Substitutions in a nanobody directed at a Collinsella intestinalis DUF4176 protein

The site on this DUF4176 domain-containing protein from Collinsella intestinalis posed a problem of mixed chemistry. Methionine, aromatic and aliphatic side chains lay among charged residues of both signs, so a binder had to cover nonpolar surface while compensating any polar groups that it removed from water.

Target sequence: MNGHNEWLPIGSVVLMDGGSRAVTITGCMLREESGQLWDYVGVPHPQGWSGPGSLMVFNRGDIARVVALGYMDPDGDRFLAELDAHDEEWRQHRADAAAAHGSVDTDRGADV

Starting nanobody (VHH) sequence: EVQLVESGGGLVQAGGSLRLSCVASGITLGRGGVAWYRQPPGNERDWVATIAFSITEYADSVKGRFTVSRDNAKNTLYLQMNSLEPEDTATYYCWDLFYDIWGQGTLVTVSS

All structures and binding outcomes were computed predictions, and none was tested experimentally. Numbering ran sequentially along each chain, and residues belong to the binder unless marked as the target's. Each mutant was built on and compared with the baseline, the best design up to that point.

In the starting model, R31 of CDR1 lay against target W38, shared a backbone hydrogen bond with target V57 and formed a salt bridge with target D62. In CDR2, F53 covered target E32, L55 and V57, S54 hydrogen-bonded to target E33, and I55 and E57 met target P52. In CDR3, L97 and F98 occupied the surface around target M56, while D100 paired with target R21.

(1) G32S+L97N greatly improved the predicted affinity. G32 in CDR1 had only grazed target L55 and M56, whereas serine hydrogen-bonded to the backbone of target G53 and L55 and rested on target M56. N97 exchanged leucine's packing on target P44, S54 and M56 for hydrogen bonds to target R21 and the backbone of target G53 and S54. G33 gained a backbone bond to target G53, although D100 lost its salt bridge. Small polar side chains apparently suited this stretch of target backbone, and both substitutions entered the baseline.

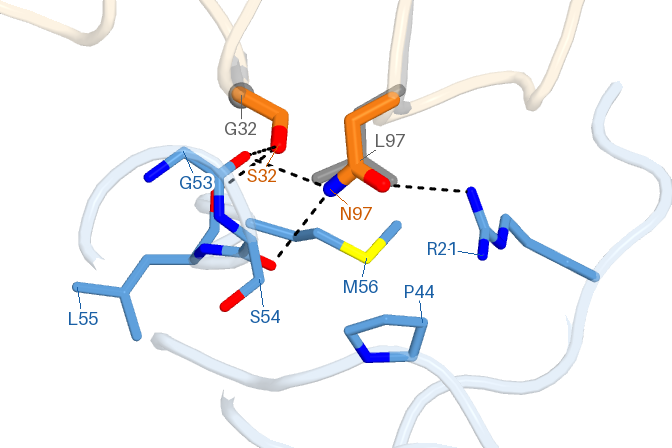
G32S and L97N are shown near target R21, G53, S54, L55 and M56, with old side chains gray, new ones orange and target residues blue. Throughout, dashed lines are the polar contacts of just the one model drawn; the text goes by what most predictions agree on, which may be fewer bonds.

(2) The T28E+N97D+D100E mutant was predicted to bind far less tightly than the baseline. D97 and E100 both formed salt bridges with target R21, and E100 also bonded to target S20, while E28 in CDR1 scarcely reached the target. However, the hydrogen bonds of N97 disappeared. A carboxylate cannot donate to backbone carbonyls as an amide can, which may have outweighed the new charge pairs.

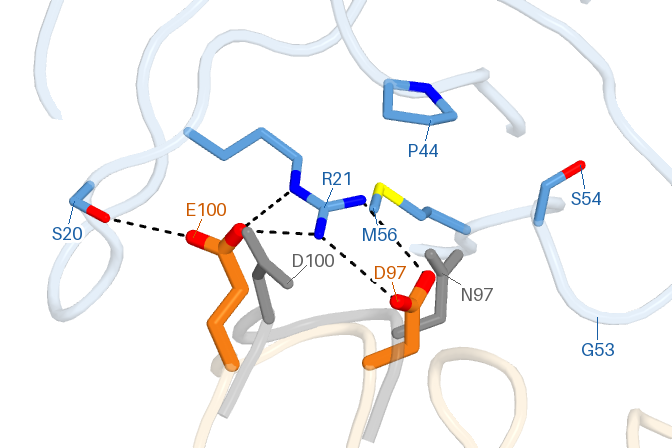
N97D and D100E are shown with target S20, R21, G53 and S54.

(3) The binder bearing T28Q+R31F+E57M underperformed the baseline by a wide margin in the prediction. It could not be placed reliably on the target, so its contacts were unknown. Phenylalanine could not have preserved the salt bridge from R31 to target D62, but that cost was not separable from the other two substitutions.

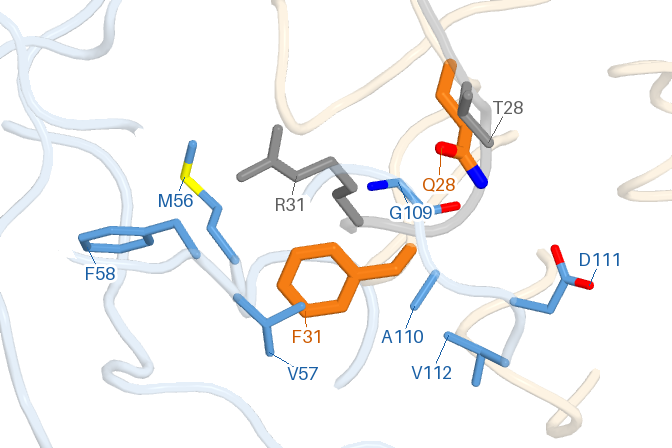
R31F and T28Q are overlaid on the earlier design's pose, with target M56, V57 and F58.

(4) After G30L+T50V+F53L, the computed affinity was much lower. In the baseline, G30 had no stable contact, T50 in CDR2 brushed target G53, and F53 lay on target L55 and V57. No dependable binding mode emerged, leaving added bulk in CDR1 and loss of the aromatic ring as conjectures.

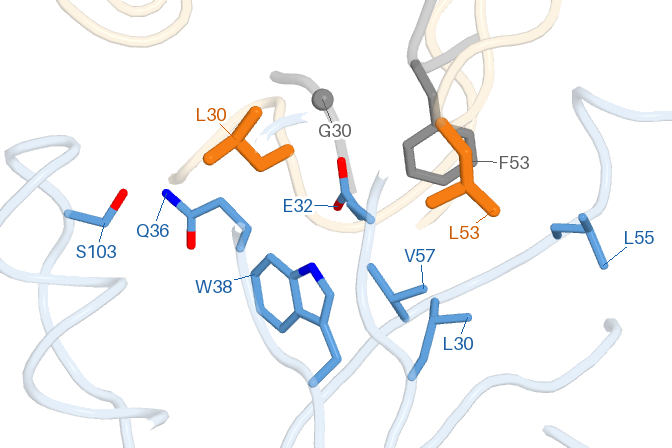
F53L and G30L are shown with target E32, W38, L55 and V57.

(5) F53D+F98Y+D100E gave a better predicted binder. D53 gave up packing on target L55 and V57 to lie against target E32 and E33, bonding to the backbone of the latter despite the like charge of the former. Y98 retained the ring contacts with target M16, M56 and F58. E100 restored the salt bridge to target R21, plausibly through its longer reach, while N97 lost its bond to target S54. All three substitutions were carried forward, with their individual contributions unresolved.

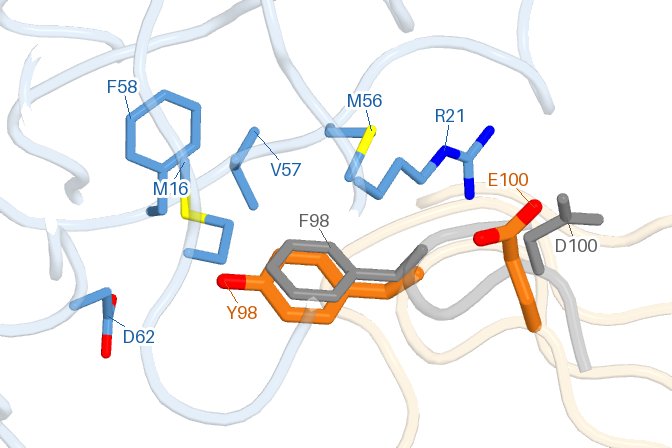
F98Y and D100E are shown with target M16, R21, M56 and F58.

(6) With G33V+D53G, predicted affinity was severely compromised, and the model yielded no reliable complex. Glycine removed the side chain that had engaged target E32 and E33. Valine added a branched side chain where G33 had bonded to the backbone of target G53, and may have obstructed that close approach.

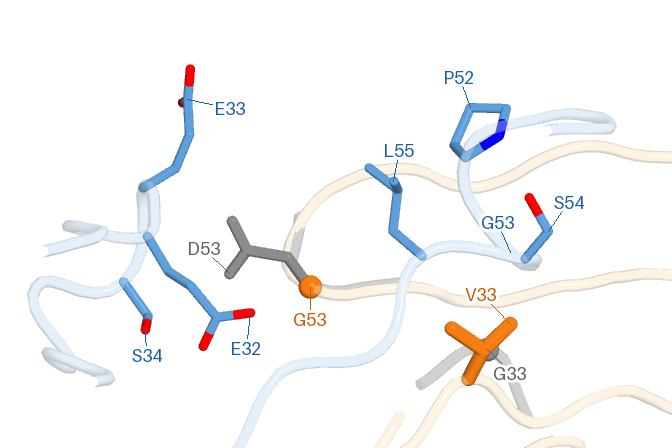
D53G and G33V are overlaid on the earlier design's pose, with target E32, E33, P52 and G53.

(7) The D53S+Y98W mutant was expected to bind much more weakly than the baseline. S53 still touched target E32 but lost both packing and the backbone bond at target E33. W98 met the same target residues as tyrosine, so the larger ring found no new partner, and R31 came away from target W38. Either substitution could have been responsible.

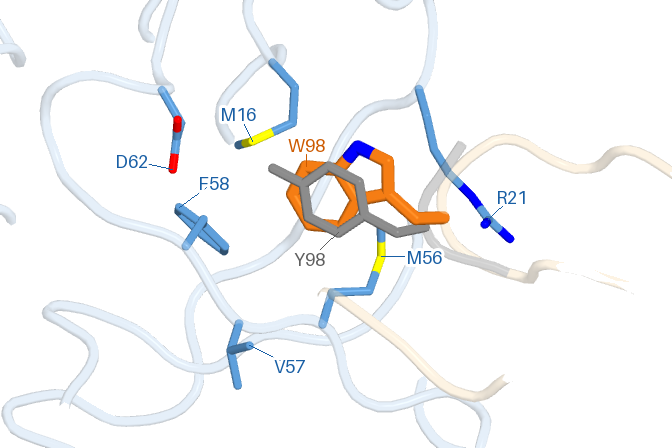
Y98W is shown with target M16, M56 and F58.

(8) The binder bearing G33L+E100Q fell far short of the baseline in modelled binding, and its position on the target was uncertain. Neutral glutamine could not sustain the salt bridge to target R21, while leucine may have crowded the backbone contact between position 33 and target G53.

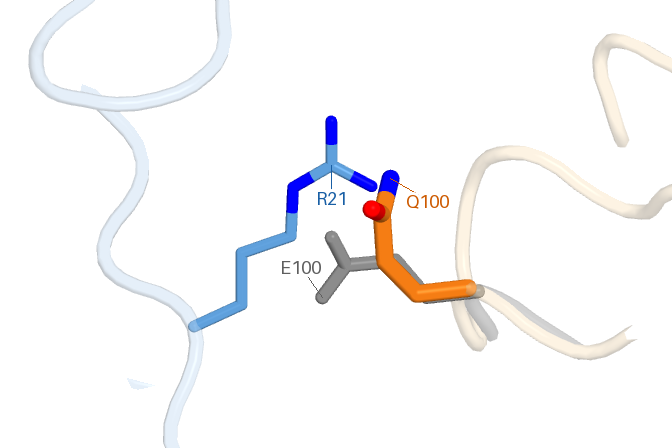
E100Q is overlaid on the earlier design's pose, beside target R21.

(9) After G30A+G33D, the predicted affinity dropped sharply. G30 had made only glancing contact with target E32 and V57, whereas G33 had hydrogen-bonded to target G53. No trustworthy structure was obtained, as with valine and leucine at position 33. This suggested a need for glycine there, although each replacement had come with another substitution.

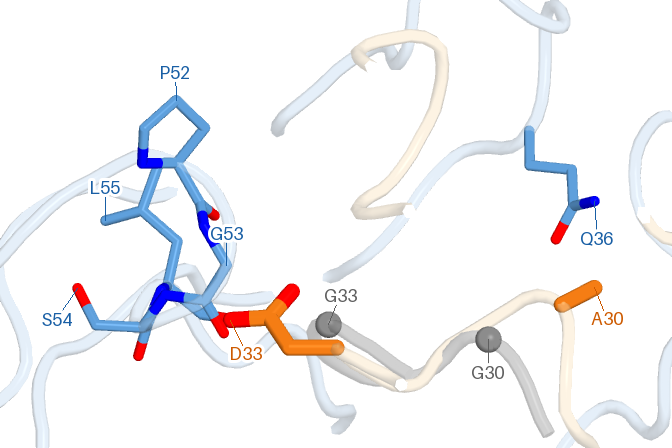
G33D and G30A are overlaid on the earlier design's pose, with target P52, G53, S54 and L55.

(10) R31Q+T50S+D53K gave a much worse predicted binder. Q31 kept its contact with target W38 and its backbone pairing with target V57, but lacked the salt bridge to target D62. K53 touched target E32 without retaining the contacts with target E33, and S50 lost a marginal contact with target G53. The two missing polar anchors offered a likely explanation.

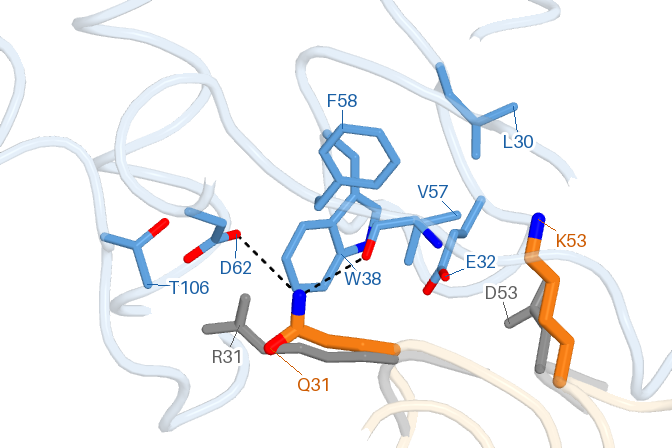
R31Q and D53K are shown with target E32, W38, V57 and D62.

(11) For N97F+Y98F+E100D, computed affinity was reduced. F97 packed against target R21, P44, S54 and M56, but the bond to the backbone of target G53 vanished, as did the bonds from S32 to target G53 and L55. F98 no longer reached target F58, and D100 kept the salt bridge to target R21 without the packing. Added nonpolar contact seemingly failed to repay these losses.

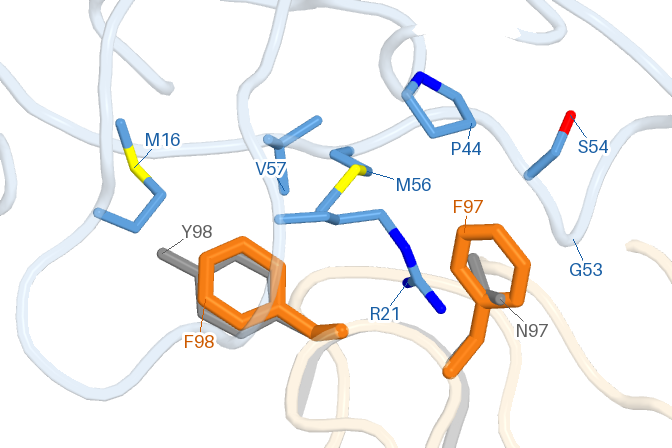
Y98F and N97F are shown with target M16, R21, P44, S54 and M56.

(12) Taken alone, I55W was predicted to leave binding about as tight as in the baseline, and it was not retained. Tryptophan rested on target P52 as isoleucine had, while A52, nearby in CDR2, lost its own contact with that proline. The larger side chain appeared merely to redistribute the packing.

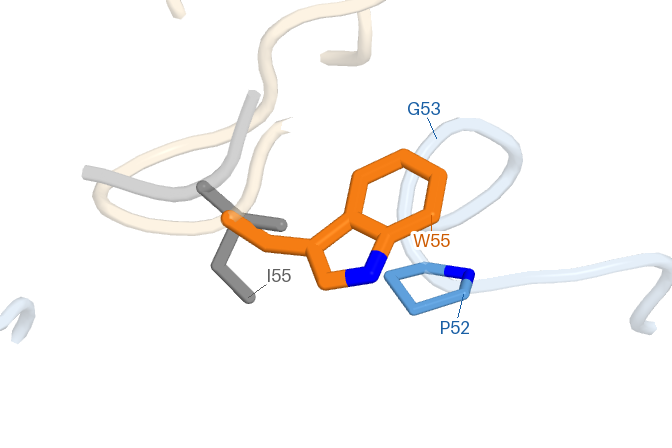
I55W is shown with target P52 and G53.

(13) The binder bearing I55G+N97R+Y98F performed far below the baseline in the prediction, with no credible docking arrangement. Glycine removed a side chain from target P52, and F98 lacked the tyrosine hydroxyl. Arginine put a long cation in place of a compact amide beside target R21, so repulsion or crowding may have contributed.

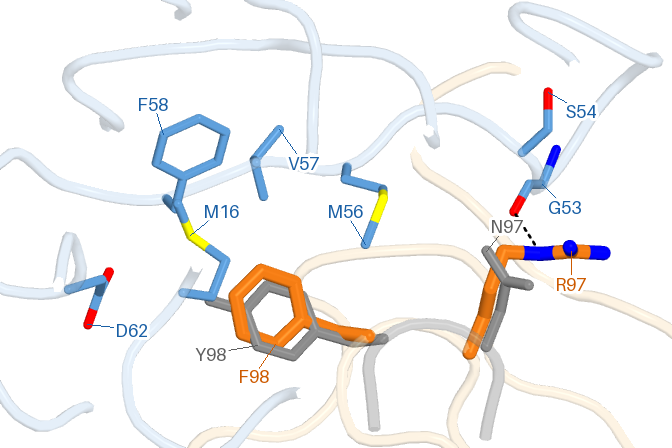
Y98F and N97R are shown with target M16, G53, S54, M56 and F58.

(14) After A52S+E100Q, the expected affinity was far lower. The complex was too uncertain for contacts to be assigned. Serine introduced a hydroxyl where alanine had touched the nonpolar ring of target P52, and glutamine again removed the charge facing target R21. Both were plausible costs.

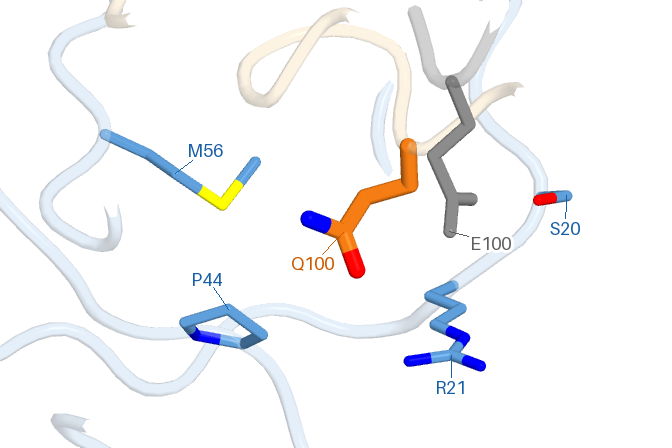
E100Q is shown with target S20, R21, P44 and M56.

(15) S32D+A52I+N97Y produced a far poorer binder in the model, which settled on no convincing pose. A52I enlarged the side chain facing target P52. The other substitutions replaced two small hydrogen-bond donors near target G53 with a carboxylate and a bulky ring, probably disrupting the network along the target backbone.

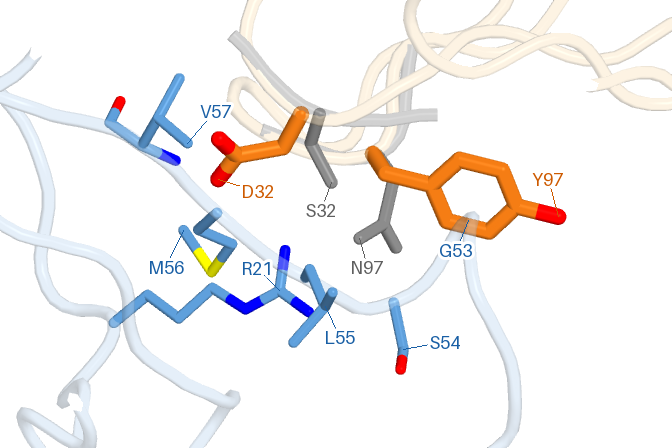
S32D and N97Y are overlaid on the earlier design's pose, with target R21, G53, L55 and M56.

(16) With A52F, predicted affinity improved. Alanine had reached only target P52, whereas phenylalanine also covered target L55 and V57, the nonpolar pair once contacted by F53. Burial of this patch was the likely source of the gain, which could be assigned to a single substitution. A52F joined the baseline.

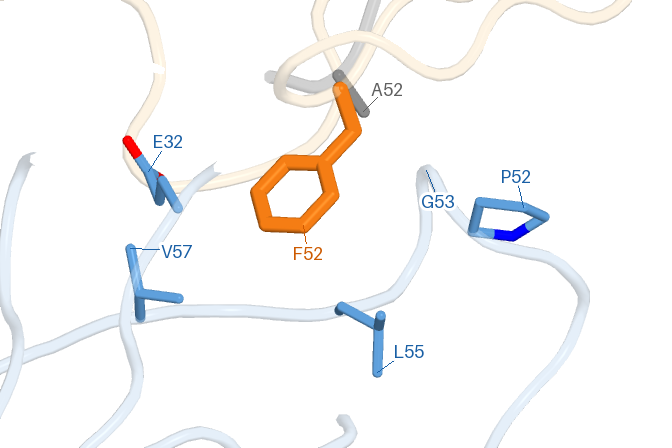
A52F is shown with target P52, L55 and V57.

(17) On its own, D53R was predicted to weaken binding greatly. Arginine replaced the like-charge contact with a salt bridge to target E32, but lost the packing and backbone bond at target E33. S54 also left target E33, F52 traded target V57 for target G53, and Y98 gained contact with target F58. The fit of CDR2 against target E33 thus seemed to matter more than charge complementarity.

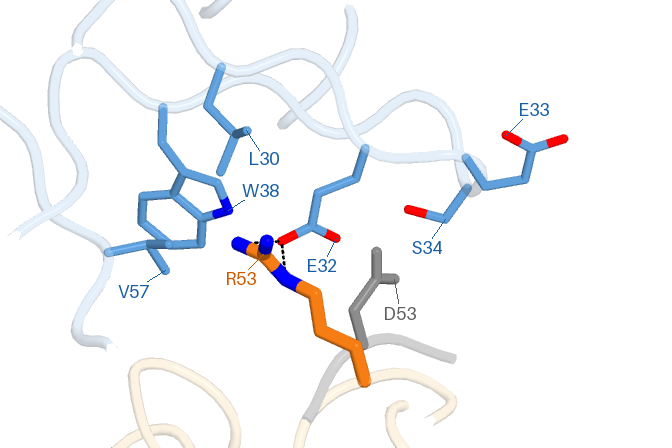
D53R is shown with target E32, E33, S34 and V57.

(18) The binder bearing G30S+R31G+T50R greatly underperformed the baseline in computed binding, and no well-defined complex resulted. G30 and T50 had been marginal contacts, whereas the side chain of R31 had engaged target W38 and D62. Its removal was a likely cost, although a bulky arginine near target G53 could also have interfered.

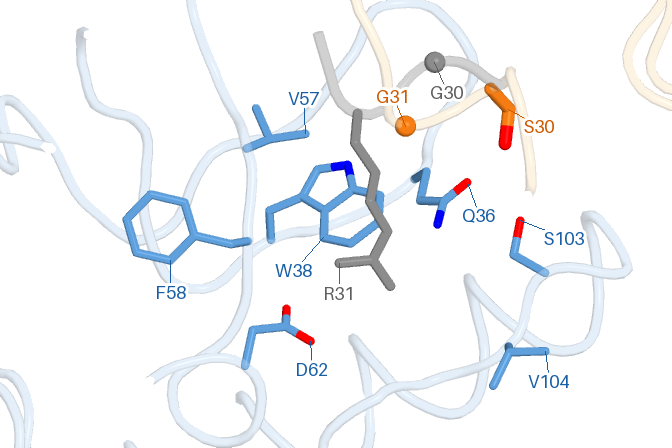
R31G and G30S are overlaid on the earlier design's pose, with target W38, V57, F58 and D62.

The best design overall was mutant 16, which carried G32S+A52F+F53D+L97N+F98Y+D100E. It was predicted to bind far better than the starting nanobody, and its interface was modelled with moderate confidence.

Final sequence: EVQLVESGGGLVQAGGSLRLSCVASGITLGRSGVAWYRQPPGNERDWVATIFDSITEYADSVKGRFTVSRDNAKNTLYLQMNSLEPEDTATYYCWDNYYEIWGQGTLVTVSS

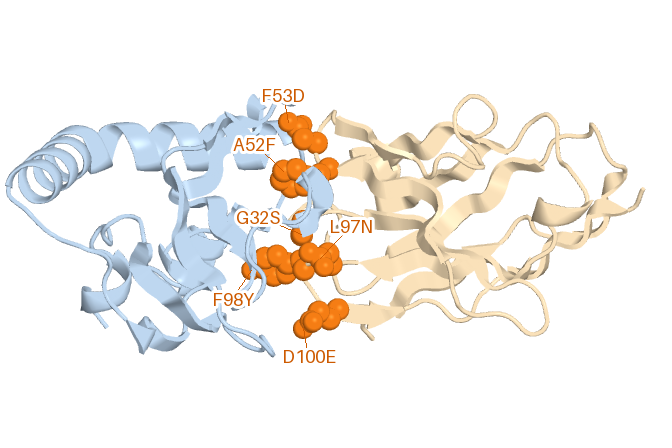
The final complex is shown with the target pale blue, the binder pale orange and the side chains that differ from the start as orange spheres.

The predictions favored a binder that hydrogen-bonded to the target backbone from G53 to L55, using a small hydroxyl at position 32, glycine at 33 and a compact amide at 97. Around this polar core, they favored an aromatic ring at 52 over target P52, L55 and V57, and retained tyrosine at 98 against target M56. Position 55 accepted either isoleucine or tryptophan. The preferred charged residues were arginine at 31 for target D62, glutamate at 100 for target R21, and aspartate at 53 for the backbone of target E33.

The clearest thing to avoid was arginine at 53, despite the acidic target residues nearby. The predictions also disfavored mutants that added a side chain at 33, removed the charge at 31 or 100, or placed an acidic or bulky residue at 97, although those inferences rested on substitutions made in combination.